# Swapping nanobody residues against a DUF4189 protein

The target is a DUF4189 domain-containing protein from Roseobacteraceae.

Target sequence: MKTRILALAMIMGLTGQVASAGQCGFAYCWGAVAIGQGGVWGWAHSHYSEQSAINALQNECGGNCDNLHTFYNSCGAIAEGSSGNWGFGEGATRAHAEYTAKAYCATYGGGCEIRAWACSP

Starting nanobody, numbered sequentially along the chain: DVQLVESGGGLVQPGGSLRLSCAASGFTFSSYAMGWFRQAPGKEREFIGAIGRGGSSTFYAVSVKGRFTISRDNSKNTLYLQMNSLRPEDTAVYYCAASSRSALDEASDYDYWGQGTLVTVSS

A model of the two together, with the target as the first chain:
């Protein structure tokens, strides 16, 4: 399940609104983080589409990342705990994304550590 | 024992090119993200770029974007830095580094460091 923190109204707007470009030169700079079986993890950033970020991330994982989350114009992080518990966080900064990821992970078990993070501002 | 050994440094004229290598041993290379950093005399260590464990995800410092290319060959346990259009300000000791988790431009996220190779760009 993917969560997007910011829906820039300008992209789906009915009037000629223009979103500010992300720092990668597009209106949306997509990133992704993932974990998977066997301790695999991956990250991607600065992709012009969600699918492009997903494809890059799967290449990083050798196709074995089954817990994948995308985000755009922000930072994302995923935490993994000792019992297979996990949490994903998105925020304007690495610190916020990591805090959120650990907080969610901790509601489901102990031992939460950040496994992957990326920023795609 | 983990080792990262940089090579390929040397003297090069402005506008020239150089390719650095970083040979890795003592850990599962394909499970680590890799980064390049540099340090000029009297300056703080500067991030150059990073590459994900699979080689598909890269990130570059603005100062080198478009001129430097990071790549890796997981079958040879080797990280590369191709440096083109070199400038005098690129003169530094270049270090490779490895992280067992996501690590981009933050040096403290890197677990292992090489001892560096000197690149001198001068007329």
């Amino acid at each position: 399940m993917k969560t997007r923190i910011l829906a820039l109204a300008m992209i789906m707007g009915l009037t000629g609104q223009v979103a500010s470009a992300g720092q990668c030169g597009f209106a949306y700079c997509w990133g992704a983080v993932a974990i998977g079986q066997g301790g695999v993890w991956g990250w991607a950033h600065s992709h012009y589409s969600e699918q492009s970020a997903i494809n890059a991330l799967q290449n990083e994982c050798g196709g074995n990342c089954d817990n994948l989350h995308t985000f755009y114009n922000s930072c994302g992080a995923i935490a993994e705990g000792s019992s297979g518990n996990w949490g994903f966080g998105e925020g304007a900064t690495r610190a916020h994304a990591e805090y959120t990821a650990k907080a969610y992970c901790a509601t489901y078990g102990g031992g939460c550590e950040i496994r992957a993070w990326a920023c795609s501002p | 024992d983990v080792q990262l050994v940089e090579s390929g440094g040397g003297l090069v004229q402005p506008g020239g090119s150089l390719r650095l290598s970083c040979a890795a041993s003592g850990f599962t290379f394909s499970s680590y993200a890799m980064g390049w950093f540099r340090q000029a005399p009297g300056k703080e260590r500067e991030f150059i770029g990073a590459i994900g464990r699979g080689g598909s995800s890269t990130f570059y410092a603005v100062s080198v974007k478009g001129r430097f290319t990071i790549s890796r060959d997981n079958s040879k346990n080797t990280l590369y830095l191709q440096m083109n259009s070199l400038r005098p300000e690129d003169t530094a000791v270049y270090y490779c580094a490895a992280s067992s988790r996501s690590a981009l431009d933050e040096a403290s996220d890197y677990d292992y460091w090489g001892q560096g190779t000197l690149v001198t760009v001068s007329s």

Nothing here is measured: every structure and every effect on binding is a computed prediction.

## 1. R53→W

Problem: Would R53→W in CDR2 likely compromise the binder's hold on the target?

Solution: Yes, the hold is predicted to weaken. Binder R53 rests against target W41 and hydrogen bonds to its backbone. The variant cannot be placed reliably on the target, so its contacts offer no explanation. The starting design stays.

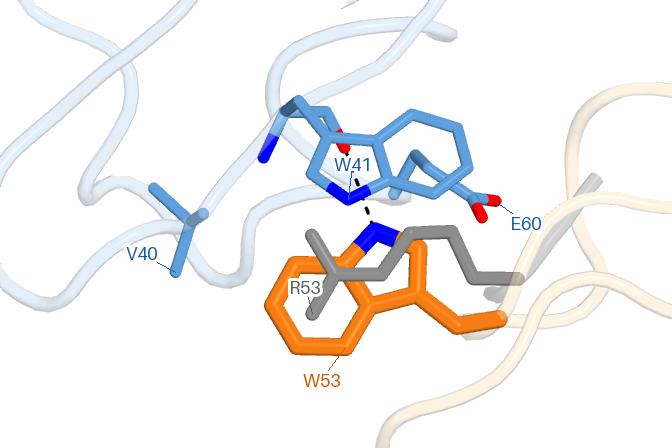
R53→W near target V40, W41 and E60, with the old side chain gray, the new one orange and target residues blue. Here and below, any dashes link polar atoms that lie close in one sampled model; the text follows the consensus of the predictions, so the two can differ.

## 2. A33→T + G55→L

Problem: Determine whether binding rises after A33→T + G55→L.

Solution: No, predicted binding falls. Binder A33 in CDR1 grazes target W41 and W43, while the G55 backbone in CDR2 hydrogen bonds to target E60. The variant has no dependable bound structure. Losing glycine's flexibility may disturb the loop, but neither swap can be blamed alone.

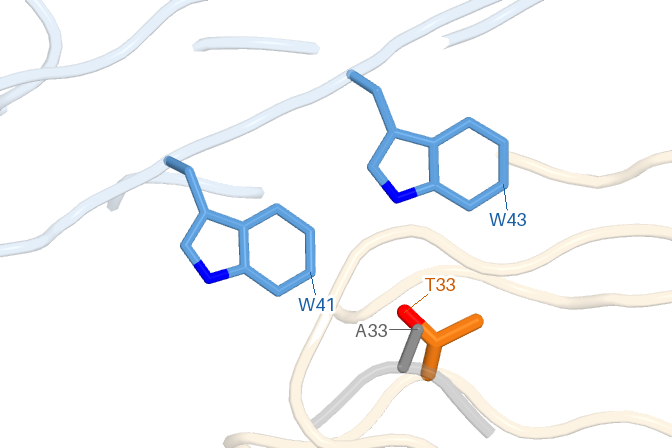
A33→T beside target W41 and W43.

## 3. S57→Y

Problem: Suppose S57→Y is introduced in CDR2. What happens to binding?

Solution: Binding is predicted to decrease. Binder S57 nestles against target W43 and E60, hydrogen bonding to the W43 backbone. With tyrosine, the binder's placement becomes uncertain, perhaps because the ring cannot fit so close to the target strand.

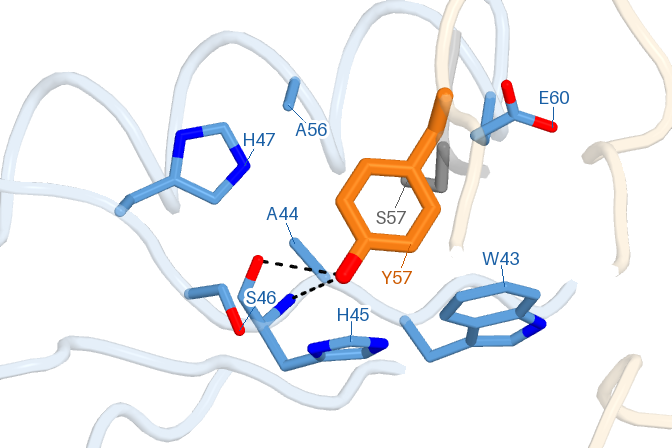
S57→Y among target residues including W43, H45, A56 and E60.

## 4. R53→W + A103→W

Problem: Is the R53→W + A103→W variant predicted to be the better binder here?

Solution: No, it is predicted worse than the starting design. Beforehand, binder R53 lies against target W41, and A103 in CDR3 just reaches target W117. No trustworthy complex emerges afterward. Since R53→W alone already fares worse, the part played by A103→W is unclear.

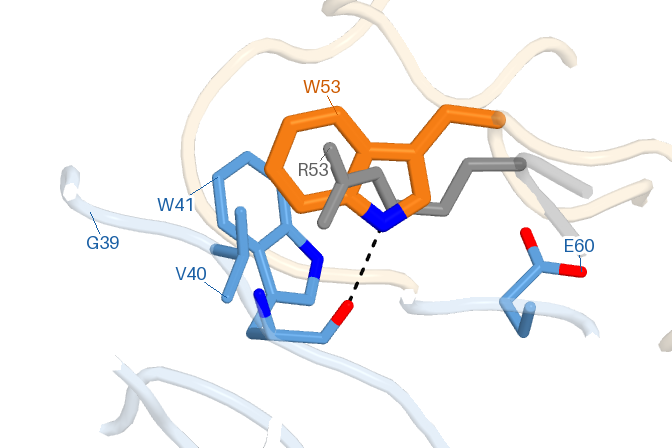
R53→W near target G39, V40, W41 and E60.

## 5. A33→D + E106→Y

Problem: Could A33→D + E106→Y cost the binder some of its grip?

Solution: No, the predicted grip tightens. Both original residues make only glancing contact. Binder D33 now sits against target W41 and hydrogen bonds to W43, while Y106 in CDR3 lies against target R94 and W117. Binder F59 also gains contact with target W43, although binder R53 loses its bond to the W41 backbone.

Aspartate can accept a hydrogen bond from a tryptophan ring, and tyrosine offers a flat face to arginine and tryptophan. Either swap or both may account for the gain. Both carry forward in the best design so far.

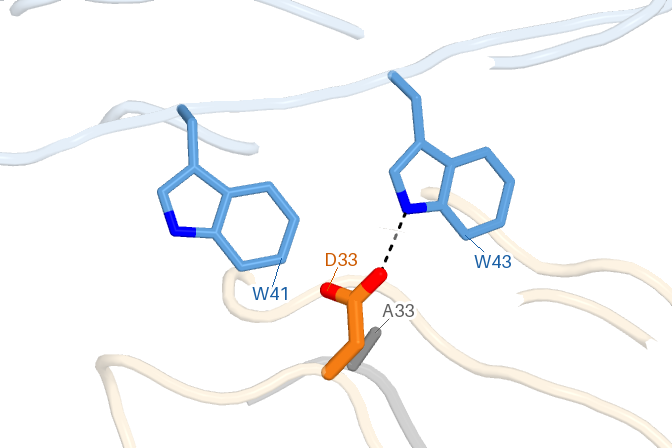
A33→D beside target W41 and W43.

## 6. D33→A + L104→V

Problem: Would D33→A + L104→V likely compromise the binder's hold?

Solution: Yes, the predicted hold is much weaker. Binder A33 cannot keep aspartate's hydrogen bond to target W43 and only skims W41. In CDR3, L104 spans target W43 and W117, whereas the shorter valine reaches only W43. The salt bridge from binder D109 to target R94 also disappears. New contacts elsewhere apparently do not compensate, and the two swaps' effects cannot be separated. Neither is kept.

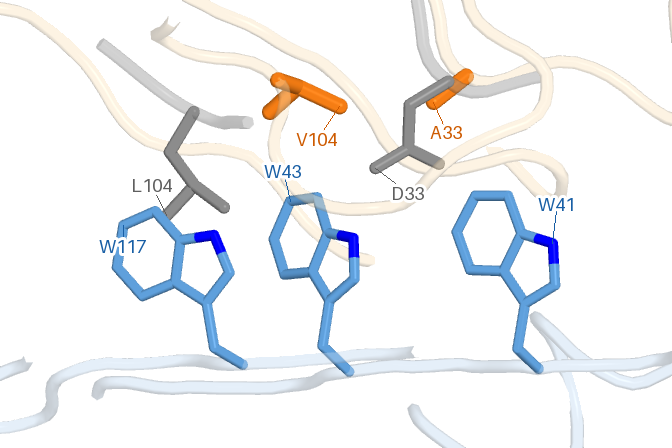
D33→A + L104→V with target W41, W43 and W117.

## 7. S102→Y

Problem: Determine whether binding rises after S102→Y in CDR3.

Solution: No, predicted binding falls sharply. Binder S102 runs along a target strand, touching A116 and hydrogen bonding to the backbones of R115 and W117. The variant finds no convincing position on the target. A bulky ring plausibly prevents this close backbone pairing, so serine stays.

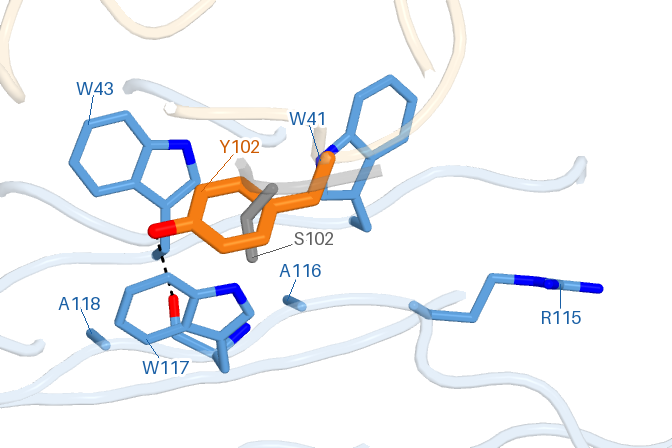
S102→Y among target residues including R115, A116 and W117.

## 8. F59→G

Problem: Suppose F59→G is introduced in CDR2. What happens to binding?

Solution: Binding is expected to decrease. The ring of binder F59 covers target W43 and H45, which glycine hardly reaches. The lost aromatic packing probably explains the decline, and phenylalanine stays.

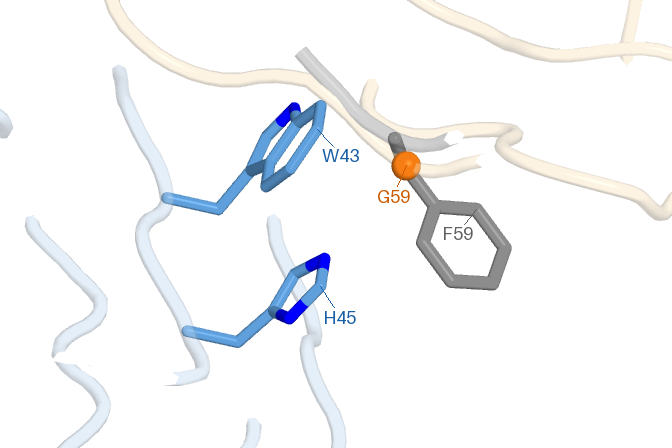
F59→G beside target W43 and H45.

## 9. R53→W

Problem: With D33 and Y106 in the binder, is the R53→W variant predicted to be the better binder?

Solution: Yes, it is predicted better. Binder W53 keeps arginine's contacts with target V40, W41 and E60, extends to C61 and hydrogen bonds to the W41 backbone. Further hydrogen bonds join binder D33, S56 and S100 to target W41, E60 and R115, respectively.

The broad indole seems to suit this largely nonpolar patch. The same swap loses in variant 1, so its value evidently depends on the rest of the binder. W53 joins the best design so far.

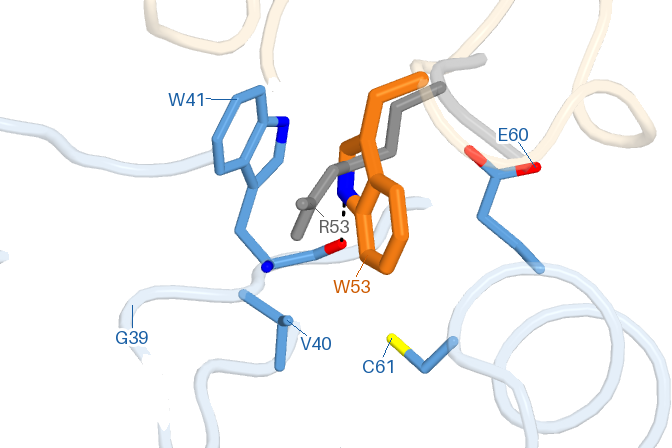
R53→W near target G39, V40, W41, E60 and C61.

## 10. S31→D

Problem: Could S31→D in CDR1 cost the binder some of its grip?

Solution: No, the predicted grip stays about as before. Serine and aspartate alike only brush target W41, suggesting a peripheral position. Binder S56 loses a hydrogen bond to the target E60 backbone, with little apparent effect. The swap is not carried forward.

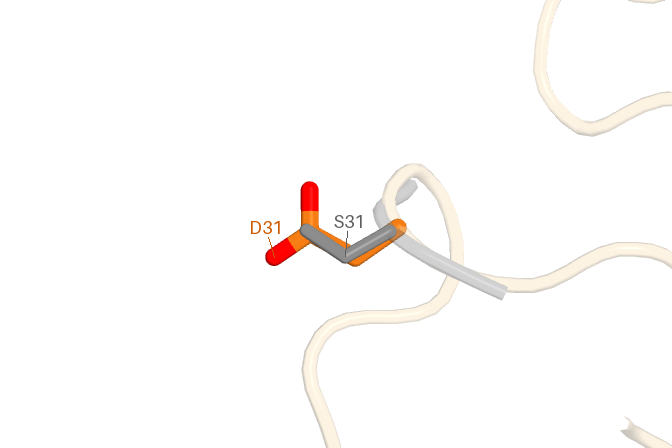
S31→D, with no target residue close enough to be drawn.

## 11. S99→A

Problem: Would S99→A in CDR3 likely compromise the binder's hold?

Solution: Unlikely; the hold is predicted to tighten. Both residues make only faint contact with target W41, so the contacts do not explain the gain. Removing the hydroxyl might help the loop settle, but that is conjecture. A99 joins the best design so far.

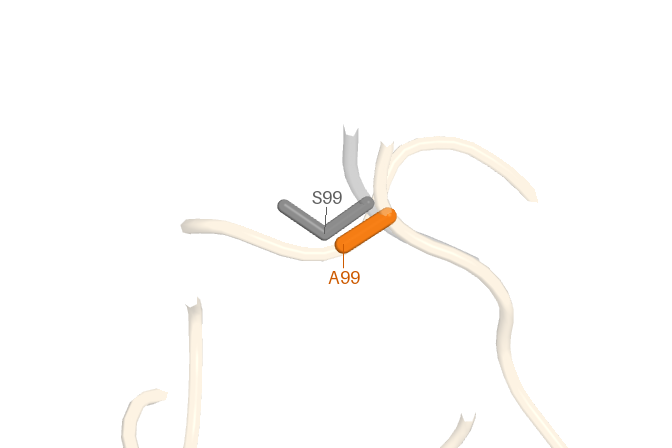
S99→A, with no target residue near enough to appear.

## 12. A103→F

Problem: Determine whether binding rises after A103→F in CDR3.

Solution: No, predicted binding falls steeply. Binder A103 scarcely meets target W117, and phenylalanine leaves the complex without a reliable arrangement. A large ring may disturb the neighboring binder residues S102 and L104, which both engage the target. Alanine stays.

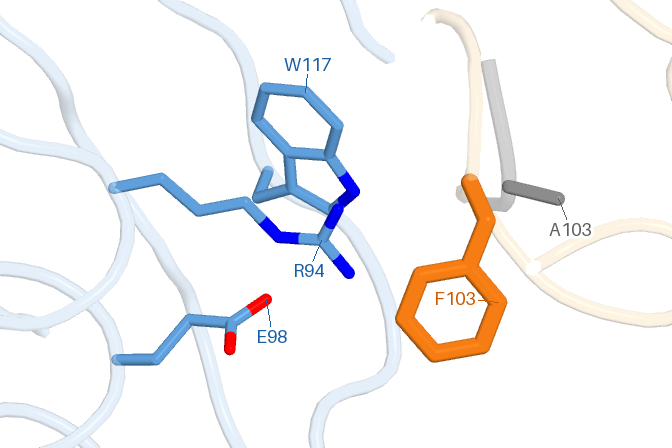
A103→F near target R94, E98 and W117.

## 13. W53→Y

Problem: Suppose W53→Y is introduced in CDR2. What happens to binding?

Solution: Modelled binding decreases. Binder Y53 retains the hydrogen bonds to target W41 and E60 and still leans on W41, but gives up V40 and C61. Binder D33 also loses its hydrogen bond to target W41. The smaller ring probably covers too little of the patch, and tryptophan stays.

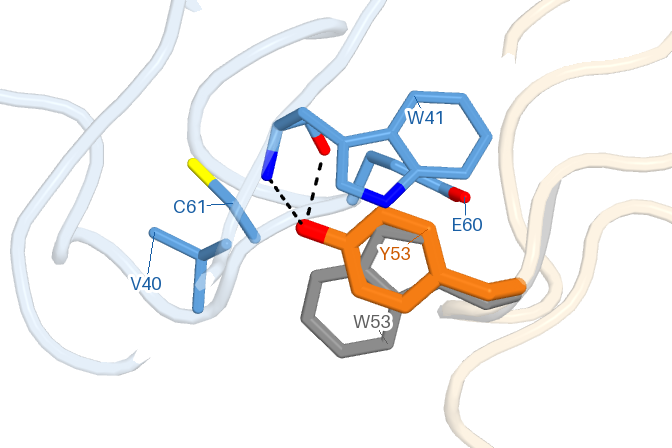
W53→Y with target V40, W41, E60 and C61.

## 14. A103→I

Problem: Is the A103→I variant predicted to be the better binder here?

Solution: No, it is predicted far worse than the best design so far. Binder A103 lightly touches target W117, while the isoleucine variant yields no credible binding geometry. Together with phenylalanine, this suggests that the difficulty is bulk, whether aromatic or not.

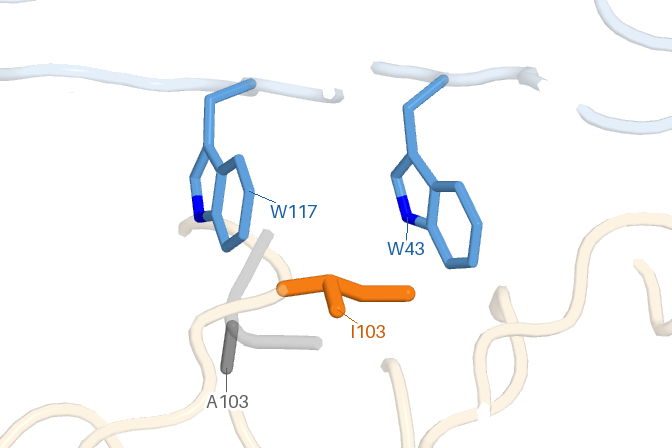
A103→I beside target W43 and W117.

## 15. F59→W

Problem: Could F59→W in CDR2 cost the binder some of its grip?

Solution: Yes, the predicted grip loosens greatly. Either ring lies against target W43 and H45, while binder S56 trades a hydrogen bond to target E60 for simple contact. The larger ring may nudge CDR2, though these modest changes do not fully explain so large a loss. Phenylalanine stays.

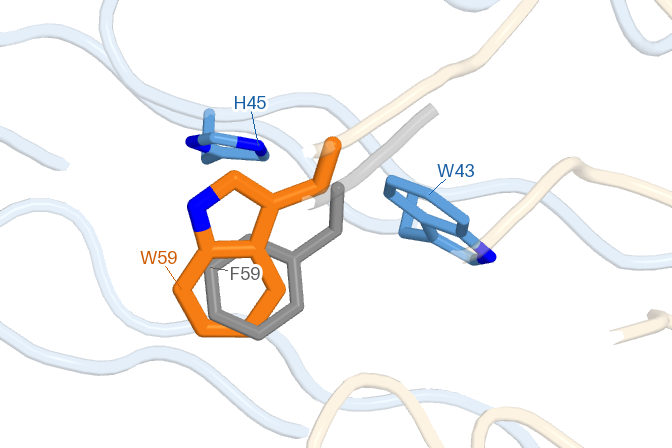
F59→W beside target W43 and H45.

## 16. A103→M

Problem: Would A103→M in CDR3 likely compromise the binder's hold?

Solution: Yes, the predicted hold weakens severely. Where alanine grazes target W117, methionine also reaches W43 and R94, but packs firmly against none. Over in CDR2, binder S56 loses hydrogen bonds to target N59 and E60, and binder S57 stops packing against E60. The extra bulk may shift how the whole binder sits. Alanine stays.

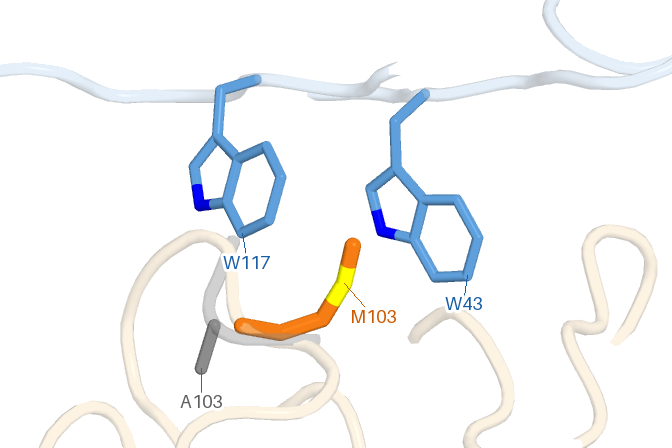
A103→M beside target W43 and W117.

## The best design overall

Variant 11 is the overall best. It carries A33→D + R53→W + S99→A + E106→Y and is predicted to bind far better than the start, with a confidently modelled interface.

Final sequence: DVQLVESGGGLVQPGGSLRLSCAASGFTFSSYDMGWFRQAPGKEREFIGAIGWGGSSTFYAVSVKGRFTISRDNSKNTLYLQMNSLRPEDTAVYYCAAASRSALDYASDYDYWGQGTLVTVSS

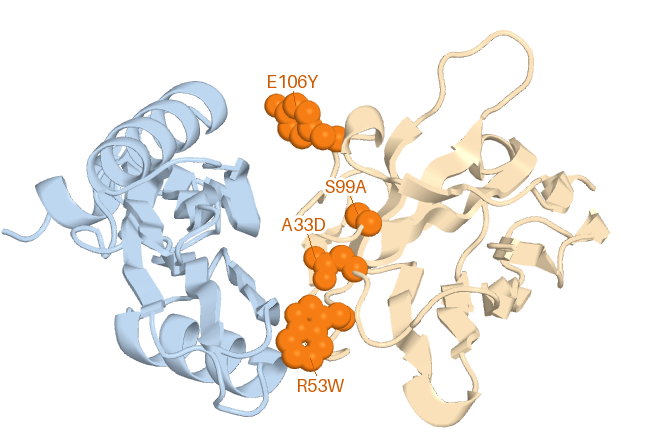
The whole final complex, with the target pale blue, the binder pale orange and side chains that differ from the start as orange spheres.

## What this target wants from a binder

The predictions favor covering target W41, W43 and W117 while hydrogen bonding to their strands. In CDR1, they favor a hydrogen bond acceptor, D33, facing target W41 and W43. In CDR3, they favor aromatic Y106 against target R94 and W117, and nonpolar L104 spanning W43 and W117, although no variant isolates any of these three binder residues. Binder D109 adds a salt bridge to target R94, and alanine is preferred to serine at binder position 99 for unclear reasons.

In CDR2, the predictions favor tryptophan at 53 over target V40, W41 and C61, once binder D33 and Y106 are present. Phenylalanine at 59 outperforms both glycine and tryptophan. Between them, the backbone of binder residues 53 to 57 hydrogen bonds to target E60.

The predictions argue against adding bulk at binder S57 and S102, where small polar side chains meet the target backbone, and at A103, where every larger residue tried alone fares far worse. A residue that makes little contact does not necessarily have room to grow.